Designing a minibinder against a bacterial MpsC domain

The target is a bacterial protein containing an MpsC domain, named for a sodium-translocating system that generates membrane potential.

Target sequence: MHDLVYQSNLNEEKYKLTNKQRKQLQHEIKIYVEKYFKSKLGNAADYCKVIIWNDLLVIRAEKLLTQVEKYIIQTQTQTPTGCDRVKEVRMQVAKQHSIDNLTYFEEKLGAKCIHLSYDVNPSEDFWVQVMVFDHVLIDL

Starting binder, 68 residues in three helices: SEADRREFDQLLERLEILYRTAPPDSEERFEVEMRIYELLKRDSPDPADRREMREAMARARREFEARR

Folding the sequences together gives this model.
Amino acid sequence: MHDLVYQSNLNEEKYKLTNKQRKQLQHEIKIYVEKYFKSKLGNAADYCKVIIWNDLLVIRAEKLLTQVEKYIIQTQTQTPTGCDRVKEVRMQVAKQHSIDNLTYFEEKLGAKCIHLSYDVNPSEDFWVQVMVFDHVLIDL
Amino acid sequence: SEADRREFDQLLERLEILYRTAPPDSEERFEVEMRIYELLKRDSPDPADRREMREAMARARREFEARR
């Protein structure tokens, strides 16, 4: 009887983050993602925000465009526009990021990702990724 | 031109690969970026835009050469 209650509490705590752990993981994931983009593009995202909420991990990064991409957007105004062309490039970069880093996110959160989506907005210069996990990460 | 458009398309395909696979200071990435600037400059009717691109190219070359 006592052992069953103890095991139940340990299992529940094992799979859920405290608020302190959540904040620490958000910071660690932020640093990881900034380093990843610096290593690939030469630009660390200065405005990377990471949110762990319920069964979600949300990552938003801004100011990722290279200077040549900015000039493509600025100068190529006829269809397909420079914005369209840069989006095609950046969607492939985002796809590679999702492949490269899936295991990192799963190991960091102790959960399996069951859905992943991302988008890039070149005109506003941001990337966003949403990952859904197989259990609730935090009870907020 | 049509030839320039085809070259621009090929350069963007190569740039996409390089953004995924190469360090930002690689020589090939630098050469692809410089060729893209040249095509954009040649296609631009506005002298101010051409000047900005020449200055961006010069700055990029200085930064690349500073890394050896």

The site is mostly helical. On the target, Leu41, Val68, Tyr71, Ile72, Val89 and Val93 offer nonpolar surface, alongside polar residues such as Lys40, Glu69, Arg85 and Gln96. All structures and effects here come from a structural model and, however plausible, await experimental testing.

Each round makes a replacement in the parent sequence, the best binder so far, and is judged against it.

Round 1. The binder's Glu52, in helix 3, rests against the target's Tyr71. What does E52D do?

Prediction: It is damaging, and the model finds no reliable binding arrangement. Aspartate keeps the charge but is one carbon shorter, so it may fall short of the ring.

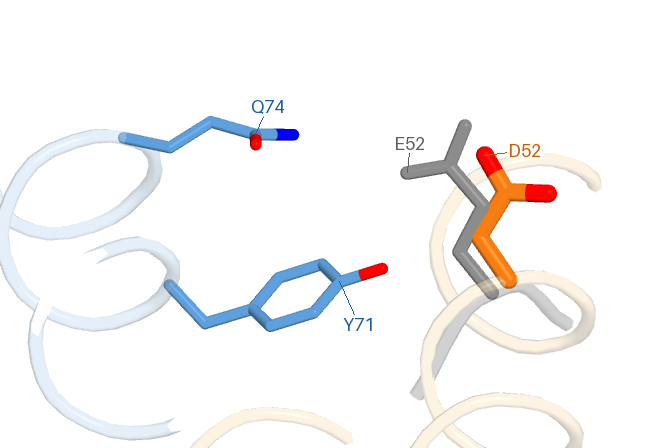
E52D near the target's Tyr71 and Gln74, with the old side chain gray, the new one orange and target residues blue. These views use one predicted model apiece and draw its polar contacts as dashes; only those that persist from model to model count as bonds in the text.

Round 2. In binder helix 2, Glu33 lies against the target's Val68. How does E33M fare?

Prediction: The variant is much less likely to bind, with no convincing placement on the target. Methionine would seem a natural partner for valine, so the known contact does not explain this.

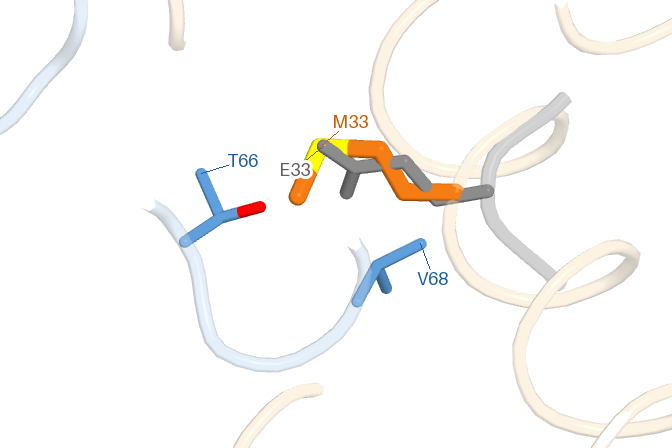
E33M with the target's Thr66 and Val68.

Round 3. Pro24, in the binder's first loop, touches the target's Leu41 and Gly42. What follows from P24G?

Prediction: Binding becomes less likely, and the docking is uncertain. Glycine removes the ring and frees the backbone, which may cost both contact and loop shape.

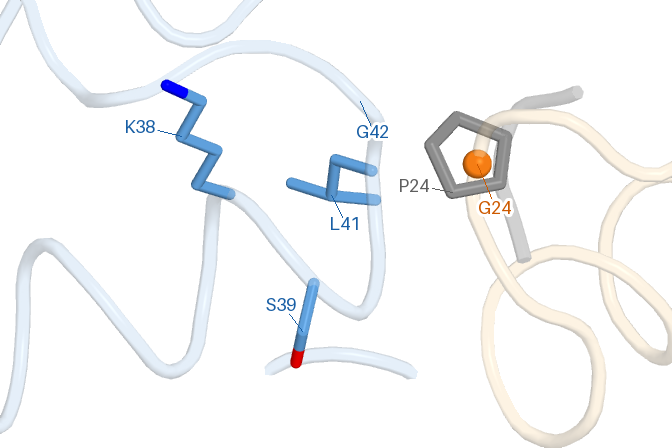
P24G with the target's Lys38, Ser39, Leu41 and Gly42.

Round 4. Return to the binder's Glu52, beside the target's Tyr71. What about E52Y?

Prediction: This is strongly damaging, leaving no dependable model of the complex. Since shorter aspartate also does poorly, the position may need glutamate's particular reach without extra bulk.

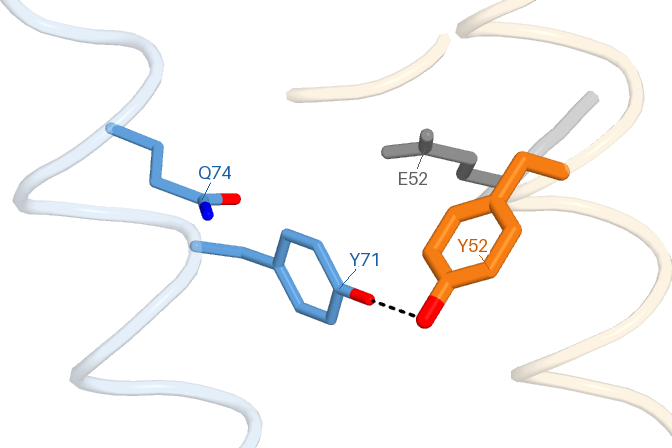
E52Y with the target's Tyr71 and Gln74.

Round 5. Glu16, in binder helix 1, packs against the target's Val89 and Gln92. What is the effect of E16Q?

Prediction: It is advantageous, and the variant becomes the parent sequence. Gln16 keeps the same partners, while the binder's Tyr19 gains a hydrogen bond to the target's Glu69 and its Pro24 loses touch with Leu41. A neutral amide is probably easier than a charge to hold against valine, and may avoid repulsion from the target's nearby Glu88.

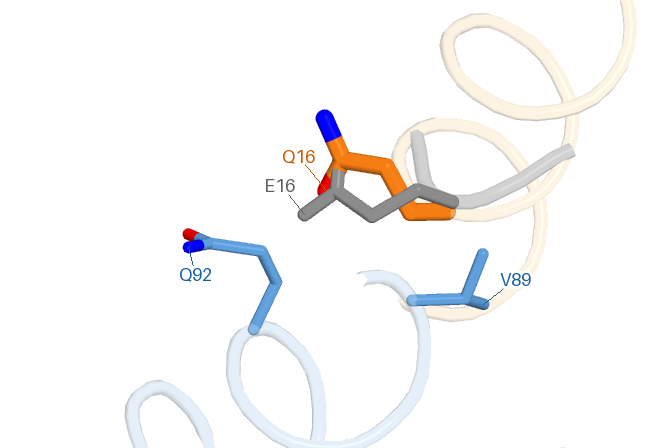
E16Q with the target's Val89 and Gln92.

Round 6. One turn earlier, the binder's Leu12 meets the target's Arg85 and Val89. Where does L12E lead?

Prediction: The binder is far less likely to bind and has no settled position. Glutamate could in principle pair with arginine, but leucine probably serves by covering the valine and the arginine's hydrocarbon stem.

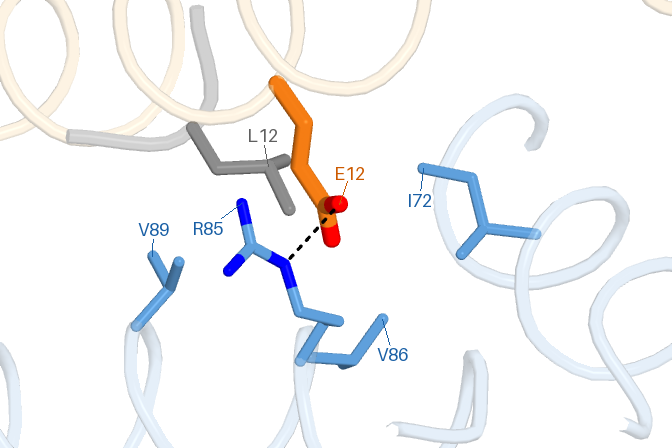
L12E with the target's Ile72, Arg85, Val86 and Val89.

Round 7. The binder's Glu33 still contacts the target's Val68. How does E33M behave alongside Gln16?

Prediction: Again it is severely damaging, with no trustworthy docking. The same result in both backgrounds suggests that glutamate supplies something methionine lacks, perhaps a polar tip at the interface rim.

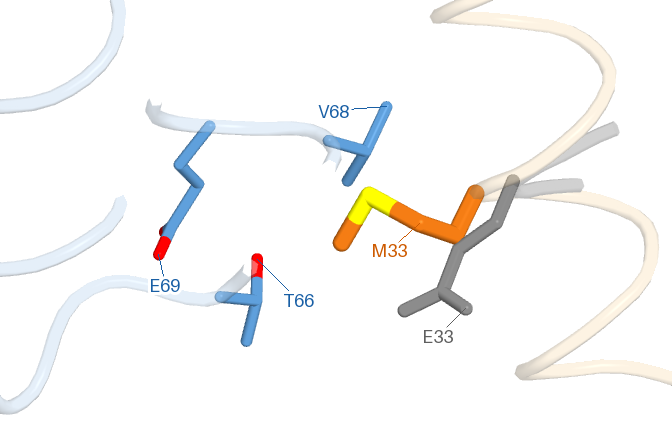
E33M overlaid on the parent's pose, with the target's Thr66, Val68 and Glu69.

Round 8. Leu40, in binder helix 2, nestles among the target's Tyr71, Ile72 and Gln76. What happens with L40F?

Prediction: The modelled chance of binding falls sharply, and no clear arrangement emerges. Phenylalanine is also hydrophobic, but its broad, rigid ring may not fit the space leucine fills.

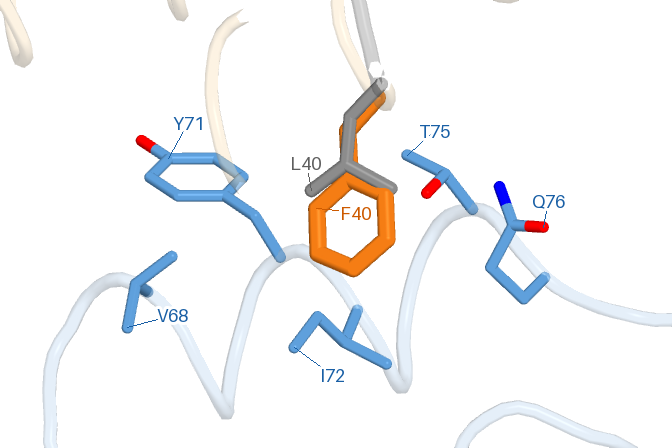
L40F overlaid on the parent's pose, with the target's Val68, Tyr71, Ile72, Thr75 and Gln76.

Round 9. Take the same binder leucine, against the target's Tyr71, Ile72 and Gln76. What does L40Y give?

Prediction: It too is very damaging, and the model cannot place the binder with confidence. Adding a hydroxyl rescues nothing, which points to aromatic bulk as the shared problem.

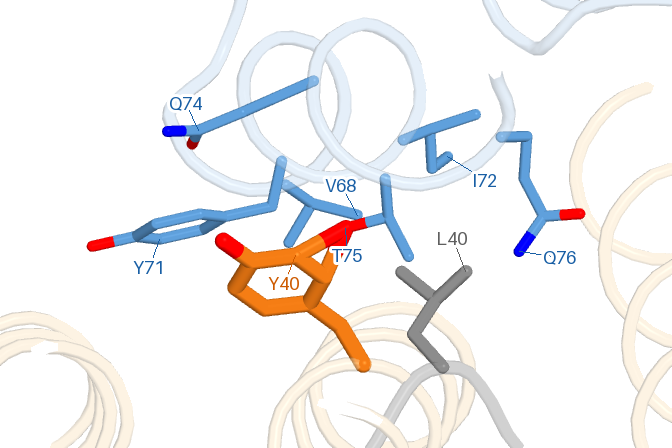
L40Y with the target's Tyr71, Ile72, Thr75 and Gln76.

Round 10. The binder's Pro24 now sits against the target's Ser39 and Gly42. How does P24Q compare?

Prediction: Binding is much less likely, and the complex is poorly defined. Neither glycine nor glutamine stands in for proline, so its compact ring and backbone restraint probably matter.

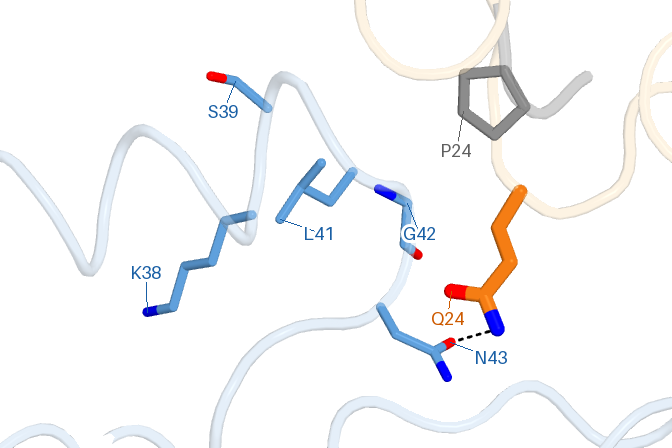
P24Q with the target's Ser39, Leu41 and Gly42.

Round 11. Arg20, in binder helix 1, touches the target's Gln92, Val93 and Gln96, and hydrogen bonds to Gln96 and, through backbone, to Lys40. What comes of R20L?

Prediction: This binder is more likely to bind and takes over as the parent sequence. Leu20 keeps the backbone bond and the packing on Val93 and Gln96, giving up the Gln92 contact and the hydrogen bond to Gln96. Leucine plausibly covers the valine better, and it removes a positive charge near Lys40.

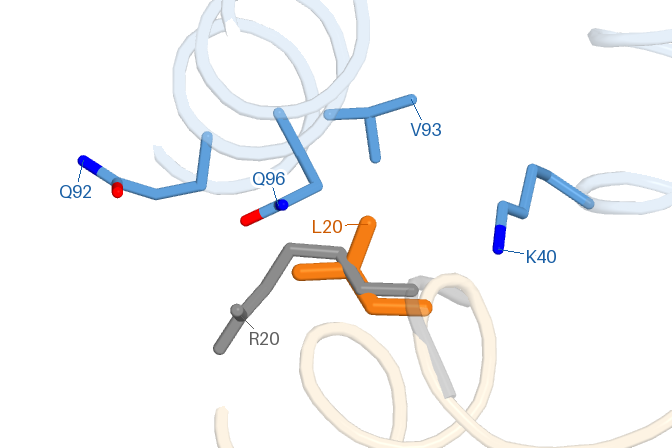
R20L with the target's Lys40, Gln92, Val93 and Gln96.

Round 12. Tyr37, in binder helix 2, spans the target's Val68 and Tyr71. What does Y37E change?

Prediction: The replacement is heavily damaging. Glu37 reaches only Val68. The binder's Lys41 picks up Tyr71, but its Glu52 and Met53 lose that ring, and its Asp49 loses a hydrogen bond to the target's Gln74. Tyr37 thus seems to help seat helix 3 as well as packing directly.

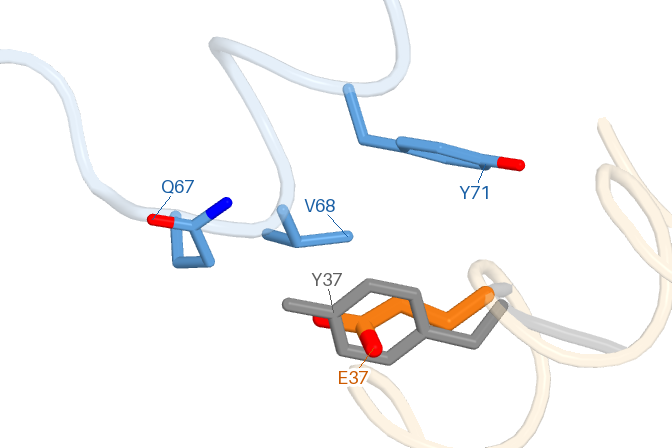
Y37E with the target's Gln67, Val68 and Tyr71.

Round 13. Ala56, in binder helix 3, only grazes the target's Tyr71. How does A56E turn out?

Prediction: The model rates it less likely to bind. Glu56 packs against the target's Gln67 and Tyr71, yet the bond from the binder's Asp49 to Gln74 disappears. The larger, charged side chain may nudge the helix out of place.

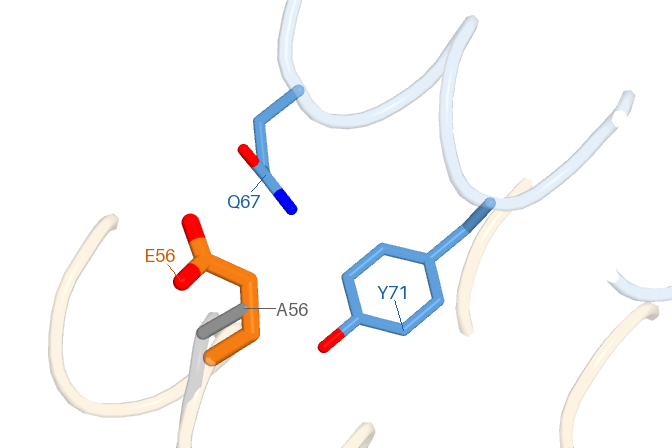
A56E with the target's Gln67 and Tyr71.

Round 14. The binder's Asp49, in helix 3, hydrogen bonds to the target's Gln74. What is the result of D49Y?

Prediction: It is tolerated, with no real gain, so the parent sequence stays. Tyr49 packs on and hydrogen bonds to the target's Thr75, while the binder's Glu52 gains a hydrogen bond to Tyr71 and its Ala56 packs on that ring. The binder's Tyr19, however, loses its hold on the target's Thr66. The gains and losses may cancel.

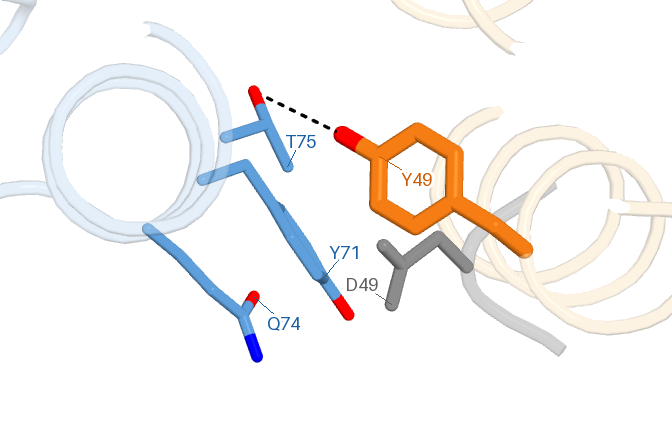
D49Y with the target's Tyr71, Gln74 and Thr75.

Round 15. Arg29, in binder helix 2, hydrogen bonds to the backbone of the target's Lys40 and Leu41 and leans on Leu41. What does R29Q bring?

Prediction: Binding is about as likely as before, and the replacement is not kept. Gln29 makes no lasting target contact, and the binder's Tyr19 lets go of Thr66, while its Gln16 gains a hydrogen bond to the backbone of the target's Glu88. Either that bond compensates, or arginine contributes less than its contacts suggest.

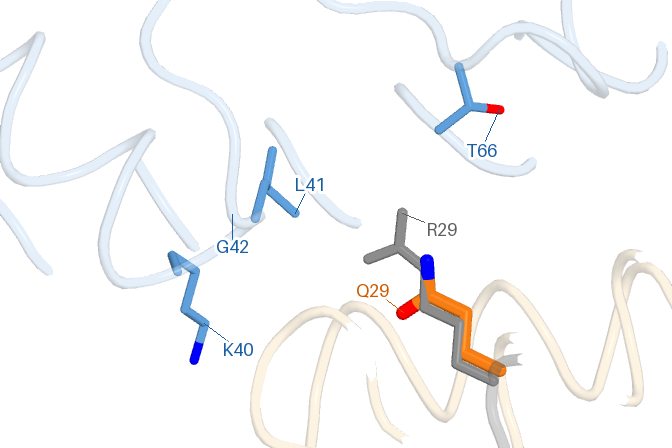
R29Q with the target's Lys40, Leu41, Gly42 and Thr66.

Round 16. Consider the binder's Asp49 again, hydrogen bonded to the target's Gln74. How does D49M do?

Prediction: It is advantageous and is carried forward. Met49 trades the hydrogen bond for packing on the target's Tyr71 and Thr75, although the binder's Tyr19 again parts from Thr66. Flexible methionine lies against the Tyr71 ring, which neither aspartate nor tyrosine does here, and that may explain the gain.

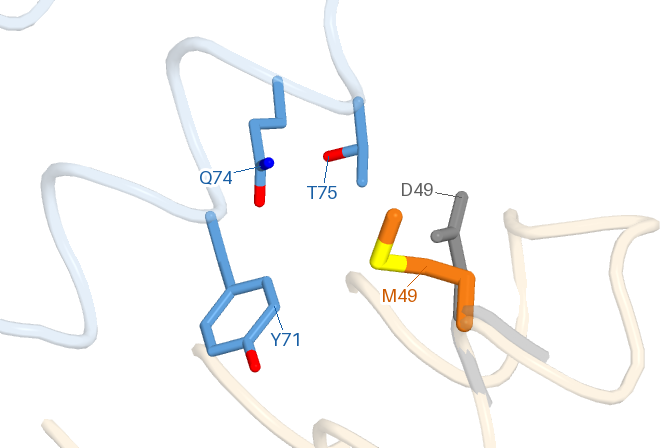
D49M with the target's Tyr71, Gln74 and Thr75.

The best design overall is E16Q+R20L+D49M. By the model, it is far more likely to bind than the starting binder, and its interface is predicted with confidence.

Final sequence: SEADRREFDQLLERLQILYLTAPPDSEERFEVEMRIYELLKRDSPDPAMRREMREAMARARREFEARR

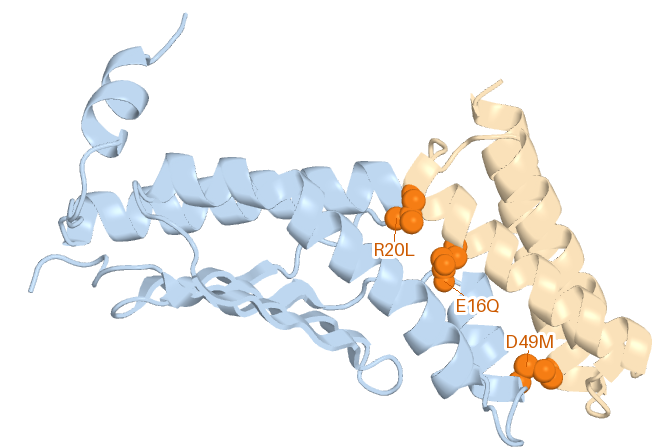
The final complex, with the target pale blue, the binder pale orange and the side chains that differ from the start as orange spheres.

What does this target want from a binder? Over the target's Val89 and Val93, the predictions favor uncharged side chains on helix 1: leucine at 12 and 20, and glutamine at 16. The binder's Tyr19 also packs here, and its Asp9 forms a salt bridge with the target's Arg85, though neither is tested by replacement.

Around the target's Val68, Tyr71 and Ile72, the predictions favor closely fitted packing from the binder's Tyr37, Leu40 and Met49. They also favor keeping its glutamates at 33 and 52 and its loop proline at 24, whereas Arg29 appears replaceable.

The binder changes to avoid, by the model, are glutamate at 12, 37 or 56, aromatic rings at 40 or 52, aspartate at 52, methionine at 33, and glycine or glutamine at 24. Removing a charge is predicted to help at selected positions, but added hydrophobicity or extra contacts alone do not assure a better design.